A tyrosine sits on one of the strands of Peptidase E from Flavobacterium, with a leucine, a glycine and a glutamate nearby and several lysines and arginines around them. This mixed surface is the site addressed here by a 78-residue helical minibinder. All structures and binding outcomes are computed predictions, not laboratory measurements.

Target sequence: MKQMVKFIFLISMVFGLSGAGAHKFYVAVFQMDYVADKNVIQMTSRVFIDDLENAFKEEYKKKFYLGTSKELPEAKKYIEAYFLENIEVDINGKPTTIKYLGREVEEDVLVCYYTIPTPNTIELLEIKNTTLFGTYEEQENMMHININNNKKSLLLTFNNPKGLLKY

Starting binder sequence: LADFLRELFGFDDFNSQLKDKFREALDDLDLSDEEKEAFVEEVFEEAEEAVERNIENGDIQNDDDAQIFFSARVNRQL

Here is the predicted structure of the unmutated complex.
Amino acid sequence: MKQMVKFIFLISMVFGLSGAGAHKFYVAVFQMDYVADKNVIQMTSRVFIDDLENAFKEEYKKKFYLGTSKELPEAKKYIEAYFLENIEVDINGKPTTIKYLGREVEEDVLVCYYTIPTPNTIELLEIKNTTLFGTYEEQENMMHININNNKKSLLLTFNNPKGLLKY
Amino acid sequence: LADFLRELFGFDDFNSQLKDKFREALDDLDLSDEEKEAFVEEVFEEAEEAVERNIENGDIQNDDDAQIFFSARVNRQL
């Protein structure tokens, strides 16, 4: 109870402090929802645009103007490559292919959409997520996973970037 | 741009089936029939606009991806 209250408060502070230069807490949120009749996991990522722009500048030595009217036309390719390089999902001990679908801008946040093919049943889910760890060692990646009405969360960090869930 | 979605083979059936599933999910909420239909129309209109923007920016390049994105965008509202 007390740790859950602290956790909810921290998330609220991150998203409630969406002013310029106010996000001292480096957090991204990833939602995964299993759609069993389609044999797919639908995933979304919510990442601060400025943080992603800084990561791109460091890794690709280039400014993309993400989320603005001046965004470079090649941004899709770099966004796709960045997340697919930093997120690994294994189901039942086997690697999966994450497919980027598209994105939206919600205030200071880039929302990206992905699909992950699944087998008929999910018994073991392993997630590695290193998004922004190369740029911000303080970064925390919150995974919210909903499989068969079973909601579980993982907090992934630089020192603990991988989690394992059994179903 | 909405014409792109209508040109998808089988999109009308897809859209109707998705609306029915979305309405069923709303049955667990204490909403009037009028409130449910207003919410359905808003969610589906926003999903169409989001697909349209992603076609214009080159992210969505085929019919299957458009349908998957549309469904994901609608389901995010649940």

At the start, binder helix 4 lies across the strands. Its Phe69 rests on target Leu101, Gly102 and Tyr113, its Arg73 and Arg76 form salt bridges with target Glu104, and its Asp65 pairs with target Lys99. Binder helix 3 reaches target Arg103 and Glu104, while the loop between these helices lies against target Lys76 and Tyr100. Each round makes substitutions in the best binder so far, called the parent, and is compared with it.

## Round 1: Asp59 and Ile60

Consider first Asp59→Glu/Ile60→Pro, which is predicted to hurt binding severely. In the parent, Asp59 hydrogen-bonds to target Tyr100 and pairs with target Arg103, while Ile60 only grazes target Leu101. The variant cannot be placed reliably on the target. Glutamate lengthens the acid, and proline restricts the loop and removes a backbone NH; either could be responsible.

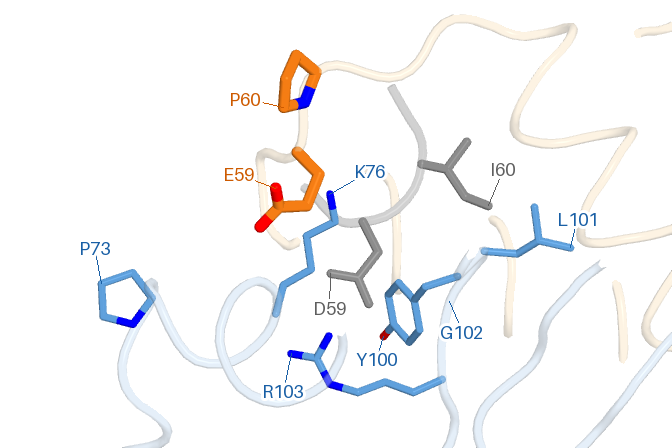
Asp59→Glu/Ile60→Pro laid onto the parent's pose near target Lys76 and Tyr100 to Arg103, with old side chains gray, new ones orange and target residues blue. In every panel, a dashed line is a polar contact in that particular model; the text counts only contacts that most of the models share.

## Round 2: Asn54 and Arg73

All told, the Asn54→Leu/Arg73→Met variant is expected to bind far more weakly. The parent's Asn54 hydrogen-bonds to the backbone of target Arg103, and its Arg73 lies against target Glu104 and Tyr113. The nonpolar replacements can supply neither that hydrogen bond nor the Glu104 salt bridge. No dependable pose emerges, and the two effects cannot be separated.

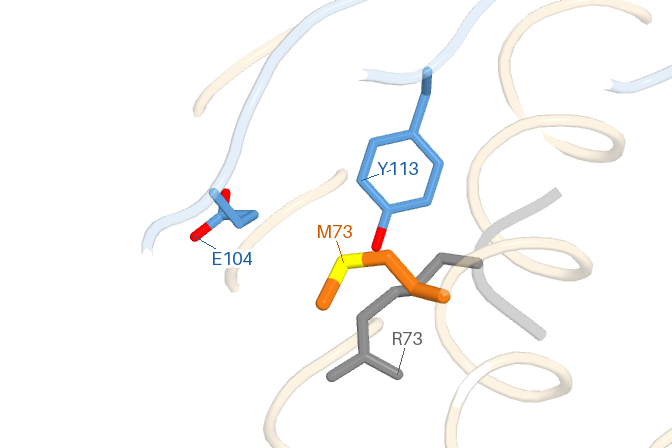
Arg73→Met beside target Glu104 and Tyr113.

## Round 3: Ala72 and Arg73

Following Ala72→Arg/Arg73→Gln, the target is predicted to be bound much worse than by the parent. Binder Ala72 lightly touches target Gln42 and Tyr113, where an arginine may lack room, and glutamine at 73 gives up the charge facing target Glu104. The variant's placement is too uncertain to confirm either explanation.

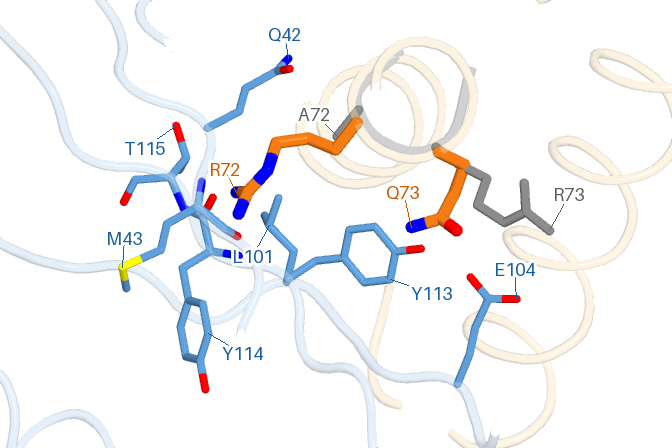
Ala72→Arg/Arg73→Gln laid onto the parent's pose near target Gln42, Glu104 and Tyr113.

## Round 4: Arg53 and Asp65

What Arg53→Lys/Asp65→Trp does to modelled binding is reduce it sharply. The parent has salt bridges from Arg53 to target Glu104 and from Asp65 to target Lys99. Lysine keeps its charge with less reach, whereas tryptophan replaces an acid with a bulky ring. The latter is the more drastic change, but without a credible pose neither can be singled out.

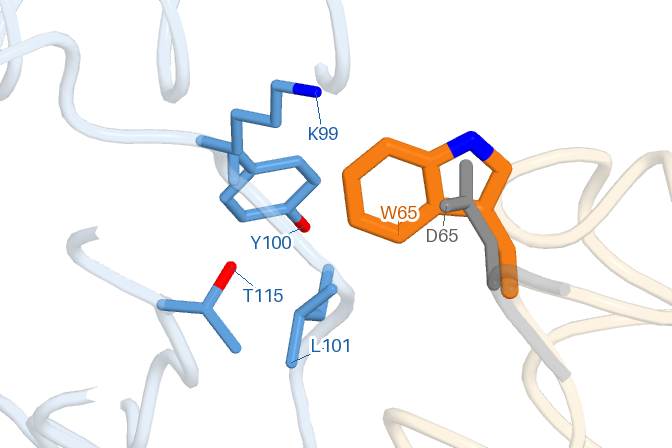
Asp65→Trp beside target Lys99, Tyr100, Leu101 and Thr115.

## Round 5: Ile60 and Phe69

Variant Ile60→Glu/Phe69→Tyr is classed in the prediction as strongly affinity-lowering. Both parent residues meet target Leu101, Ile60 marginally and Phe69 as part of a patch that includes target Gly102 and Tyr113. A new charge and a hydroxyl may be costly to bury there, although the variant yields no trustworthy structure to check.

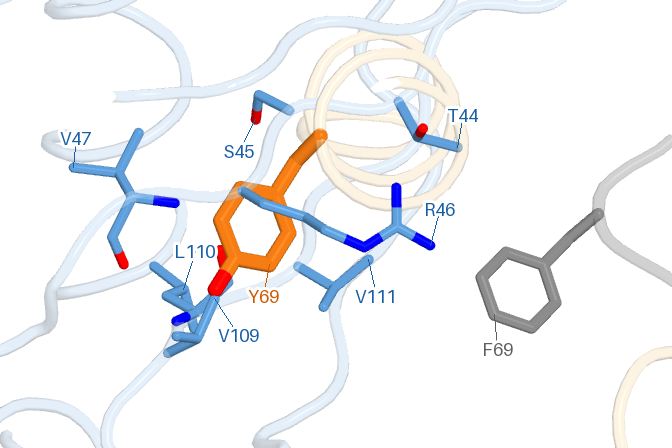
Phe69→Tyr laid onto the parent's pose, with target Thr44 to Val47 and Val109 to Val111.

## Round 6: Asn54

The Asn54→Tyr variant is compared with the parent, and its computed binding is judged far worse. It has no well-defined pose, and here a single substitution is responsible. The binder's small amide reaches the backbone of target Arg103, and an aromatic ring probably cannot fit so close to the strand. The starting design remains the parent.

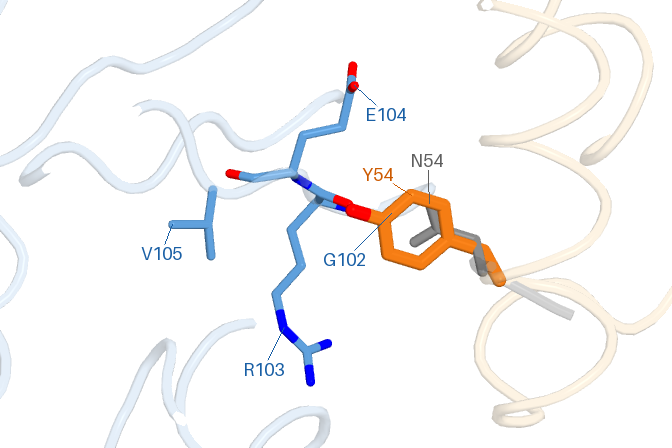
Asn54→Tyr laid onto the parent's pose along target Gly102 to Val105.

## Round 7: Asn57

Consider next Asn57→Glu, which is predicted to help binding. Binder Asn57 only brushes target Arg103, and Glu57 is similarly loose against target Lys76 and Arg103, but the pose shifts. Binder Asp59 trades its bonds to target Tyr100 and Arg103 for a salt bridge with Lys76, also approaching the target's like-charged Glu80. Binder Asp64 gains a salt bridge to target Lys38, while binder Lys21 loses one to target Asp37.

An acid plausibly suits these basic neighbours, though the benefit may come through the wider rearrangement. Glu57 is carried forward.

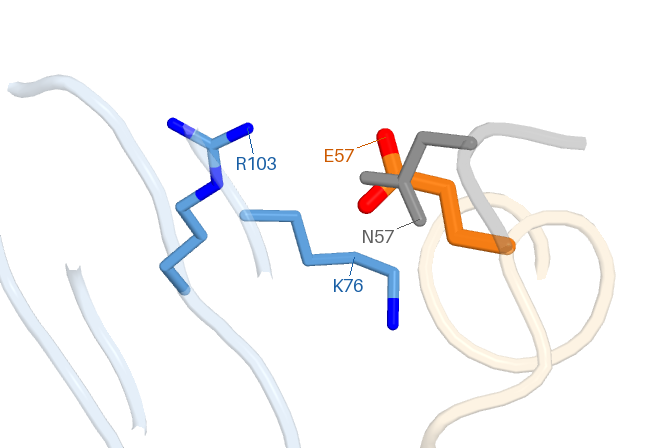
Asn57→Glu beside target Lys76 and Arg103.

## Round 8: Glu57

All told, the Glu57→Asp variant is expected to bind much as the parent does. Light contact with target Lys76 and Arg103 gives way to a backbone hydrogen bond with Lys76. The result suggests that charge matters more here than length. The parent keeps Glu57.

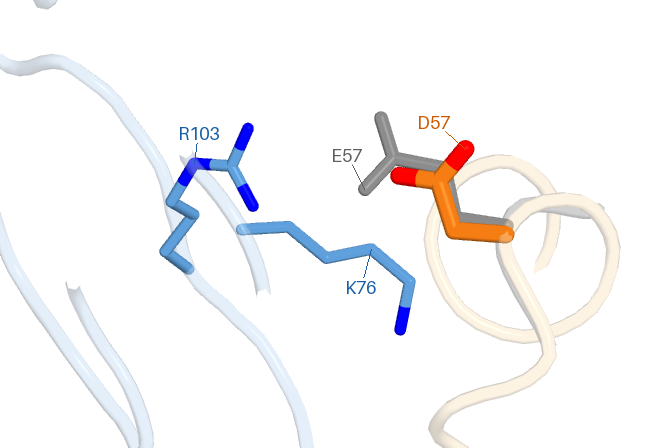
Glu57→Asp beside target Lys76 and Arg103.

## Round 9: Phe69 and Ala72

Following Phe69→Ile/Ala72→Asn, predicted binding falls far below the parent's. Binder Phe69 covers target Leu101, Gly102 and Tyr113, and binder Ala72 now sits against target Gln42 and Tyr113. A branched isoleucine may cover a glycine less well than a flat ring does, and asparagine may crowd the alanine's space. Both ideas remain conjecture because the variant's position is unresolved.

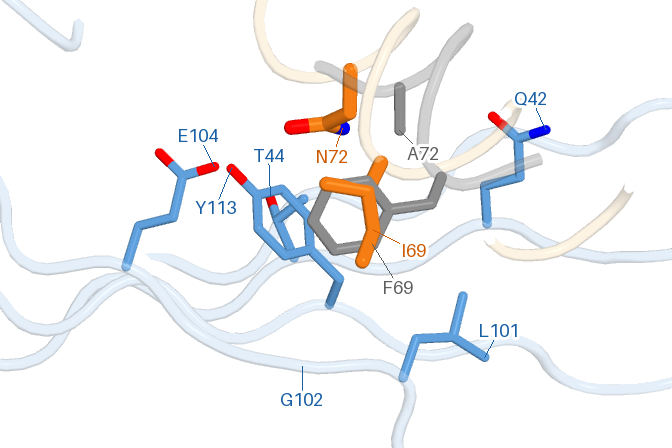
Phe69→Ile/Ala72→Asn among target Gln42, Leu101, Gly102 and Tyr113.

## Round 10: Asp59 and Arg73

What Asp59→Ser/Arg73→Tyr does to modelled binding is improve it. Binder Ser59 stays against target Tyr100 and Leu101, giving up the salt bridge to target Lys76 but also the repulsion from target Glu80. Binder Tyr73 replaces a salt bridge to target Glu104 with packing against both Glu104 and Tyr113. Elsewhere, binder Asn54 gains a hydrogen bond to target Glu104, binder Glu57 pairs with target Arg103, and binder Arg76 loses its bridge to Glu104.

A positive charge at 73 is therefore dispensable, although the gain cannot be assigned to either substitution alone. Both are carried forward.

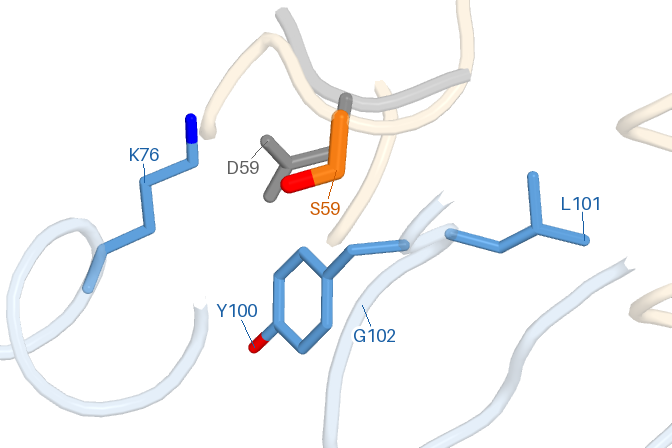
Asp59→Ser beside target Lys76, Tyr100, Leu101 and Gly102.

## Round 11: Ser59 and Ala72

Variant Ser59→Arg/Ala72→His is predicted to be strongly affinity-lowering. It enlarges two small binder residues, Ser59 against target Tyr100 and Leu101, and Ala72 against target Gln42 and Tyr113. No convincing complex results, perhaps through crowding. Every enlargement of Ala72 has fared badly, but always alongside another substitution.

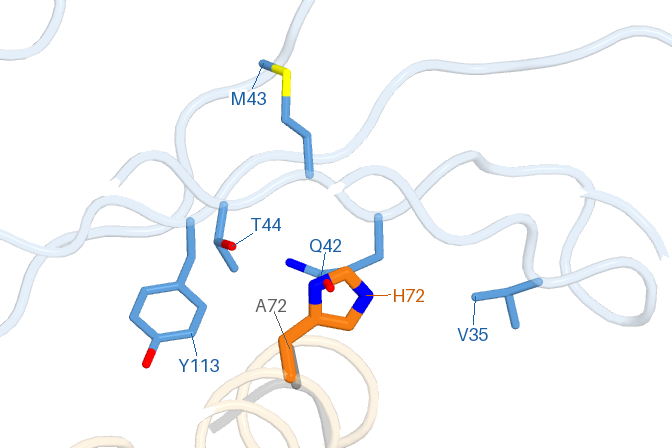
Ala72→His laid onto the parent's pose near target Gln42, Thr44 and Tyr113.

## Round 12: Glu57 and Ile60

Set against the parent, Glu57→Asp/Ile60→Val is judged about equivalent in computed binding. Binder Asp57 still rests on target Lys76 but lacks the salt bridge to target Arg103, while valine preserves isoleucine's contact with target Leu101. The shorter pair appears tolerated, but is not adopted.

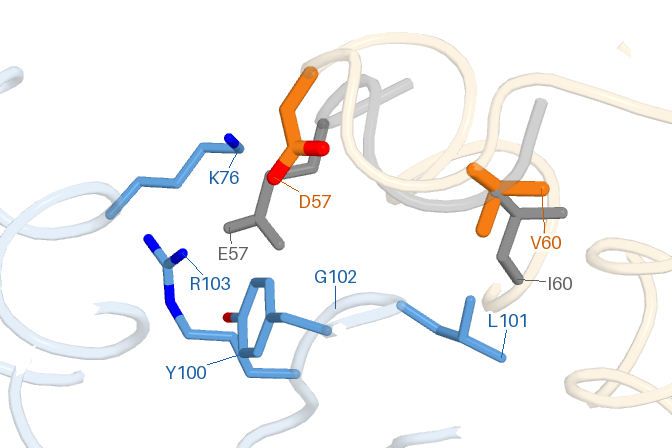
Glu57→Asp/Ile60→Val near target Lys76, Leu101 and Arg103.

## Round 13: Leu29 and Ser59

Now take Leu29→Tyr/Ser59→Gly, which is predicted to help binding. Binder position 29 has no persistent target contact before or after. Gly59 only skims target Lys99, Tyr100 and Leu101, yet the neighbouring binder Ile60 gains a backbone-to-backbone hydrogen bond with Leu101.

Glycine's small size and flexibility may let the loop settle against the strand, although an indirect contribution from Tyr29 is not excluded. Both substitutions enter the parent.

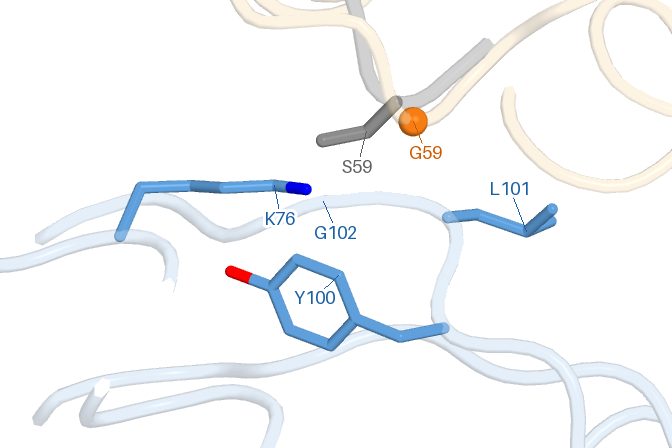
Ser59→Gly beside target Lys76, Tyr100, Leu101 and Gly102.

## Round 14: Glu57 and Arg76

On balance, the Glu57→Asp/Arg76→Ser variant is expected to bind about as well as the parent. Binder Asp57 retains the contacts with target Lys76 and Arg103. Serine at 76 loses arginine's salt bridge to target Glu106, its hydrogen bond to target Tyr113 and its packing against Val111 and Tyr113. It also removes a positive charge near target Arg46, which may offset those losses. The parent is unchanged.

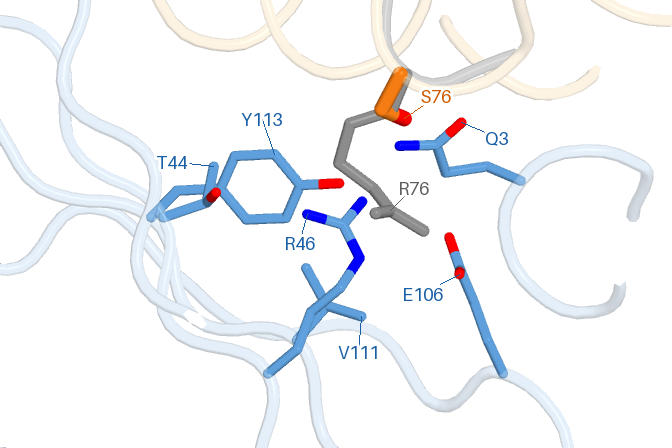
Arg76→Ser near target Arg46, Glu106, Val111 and Tyr113.

## Round 15: Gly59

Following Gly59→Glu, the target is predicted to be bound worse than by the parent. The glutamate presses on target Tyr100 and Gly102, making more contact than glycine, but the backbone hydrogen bond between binder Ile60 and target Leu101 disappears. This single substitution supports the inference that the loop's backbone fit is worth more than side-chain contact at 59. Glycine stays.

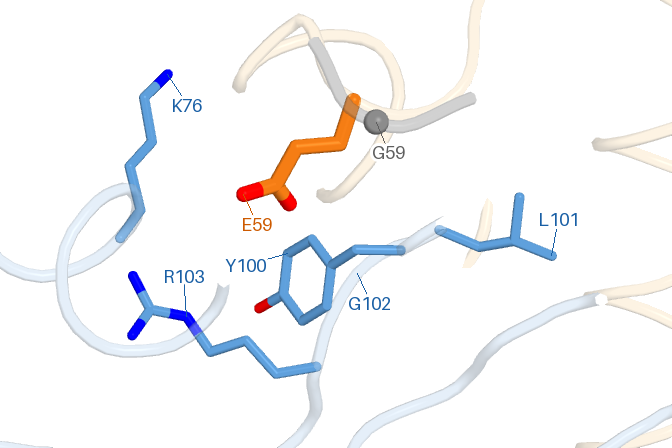
Gly59→Glu near target Lys76 and Tyr100 to Arg103.

## Round 16: Asn54

What Asn54→Gln does to modelled binding is reduce it. Like asparagine, the glutamine rests on target Gly102 and hydrogen-bonds to target Glu104 and the Arg103 backbone. The losses lie elsewhere: binder Ile60 no longer bonds to the backbone of target Leu101, and binder Phe69 leaves Gly102. The extra methylene may hold the binder slightly off the strand, and Asn54 is retained.

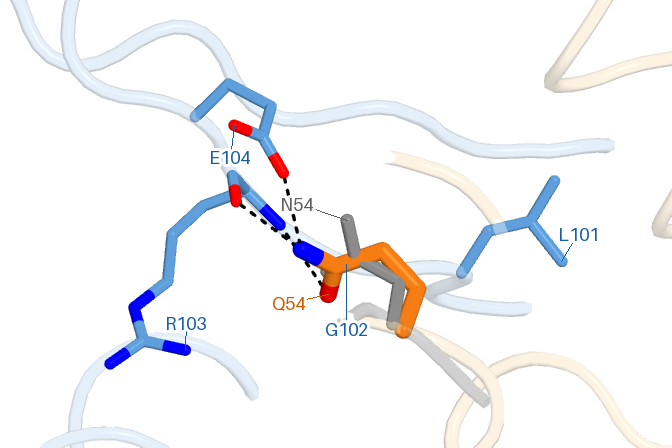
Asn54→Gln along target Leu101 to Glu104.

## Round 17: Asn54 and Glu57

Variant Asn54→Gln/Glu57→Asp is classed in the prediction as affinity-lowering. Both positions keep their contacts, and binder Asp65 gains packing against target Lys99, but the same Ile60 and Phe69 interactions are lost from the binder as in round 16. Since Asp57 is roughly neutral elsewhere, Gln54 is the likely cause. Neither is adopted.

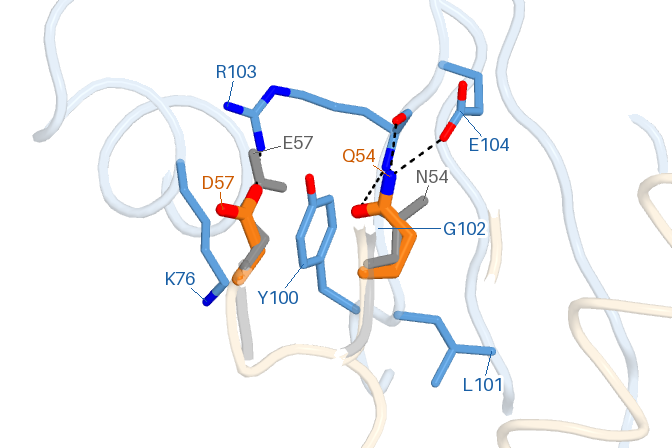
Asn54→Gln/Glu57→Asp near target Lys76 and Tyr100 to Glu104.

## The resulting design

The best design is that of round 13, which carries Leu29→Tyr/Asn57→Glu/Asp59→Gly/Arg73→Tyr relative to the start. Its predicted binding is far better than the starting design's, and its interface is modelled with confidence.

Final binder sequence: LADFLRELFGFDDFNSQLKDKFREALDDYDLSDEEKEAFVEEVFEEAEEAVERNIEEGGIQNDDDAQIFFSAYVNRQL

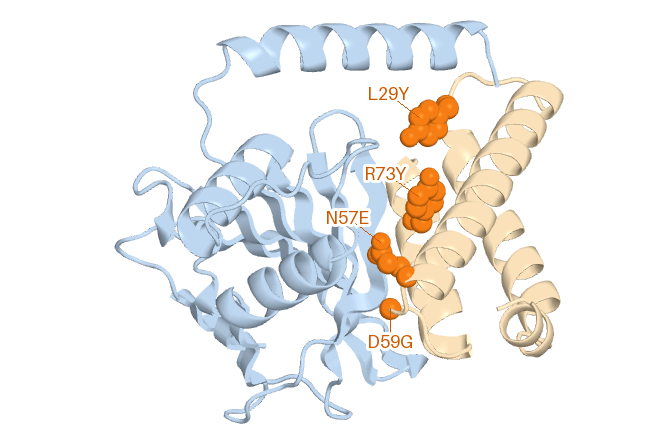
The whole final complex, with the target pale blue, the binder pale orange and side chains that differ from the start as orange spheres.

The predictions favor a binder that lies close along the target strand from Leu101 to Glu104 and covers Tyr113. On the binder, this means a short amide at 54, glycine at 59, and isoleucine or perhaps valine at 60, with its backbone free to bond to target Leu101. Phenylalanine at 69, alanine at 72 and tyrosine at 73 surround target Tyr113, although the evidence for these three comes only from paired substitutions.

Around this centre, the predictions favor an acid of either length at binder position 57, facing target Lys76 and Arg103. Binder Arg53, Asp64 and Asp65 complement target Glu104, Lys38 and Lys99 respectively, though none is tested alone, while binder Arg76 appears replaceable despite its contacts. The clearest things to avoid are a larger residue at 54 and glutamate in place of Gly59. With less certainty, the same applies to bulk at 65 or 72, proline or charge at 60, and replacement of Phe69.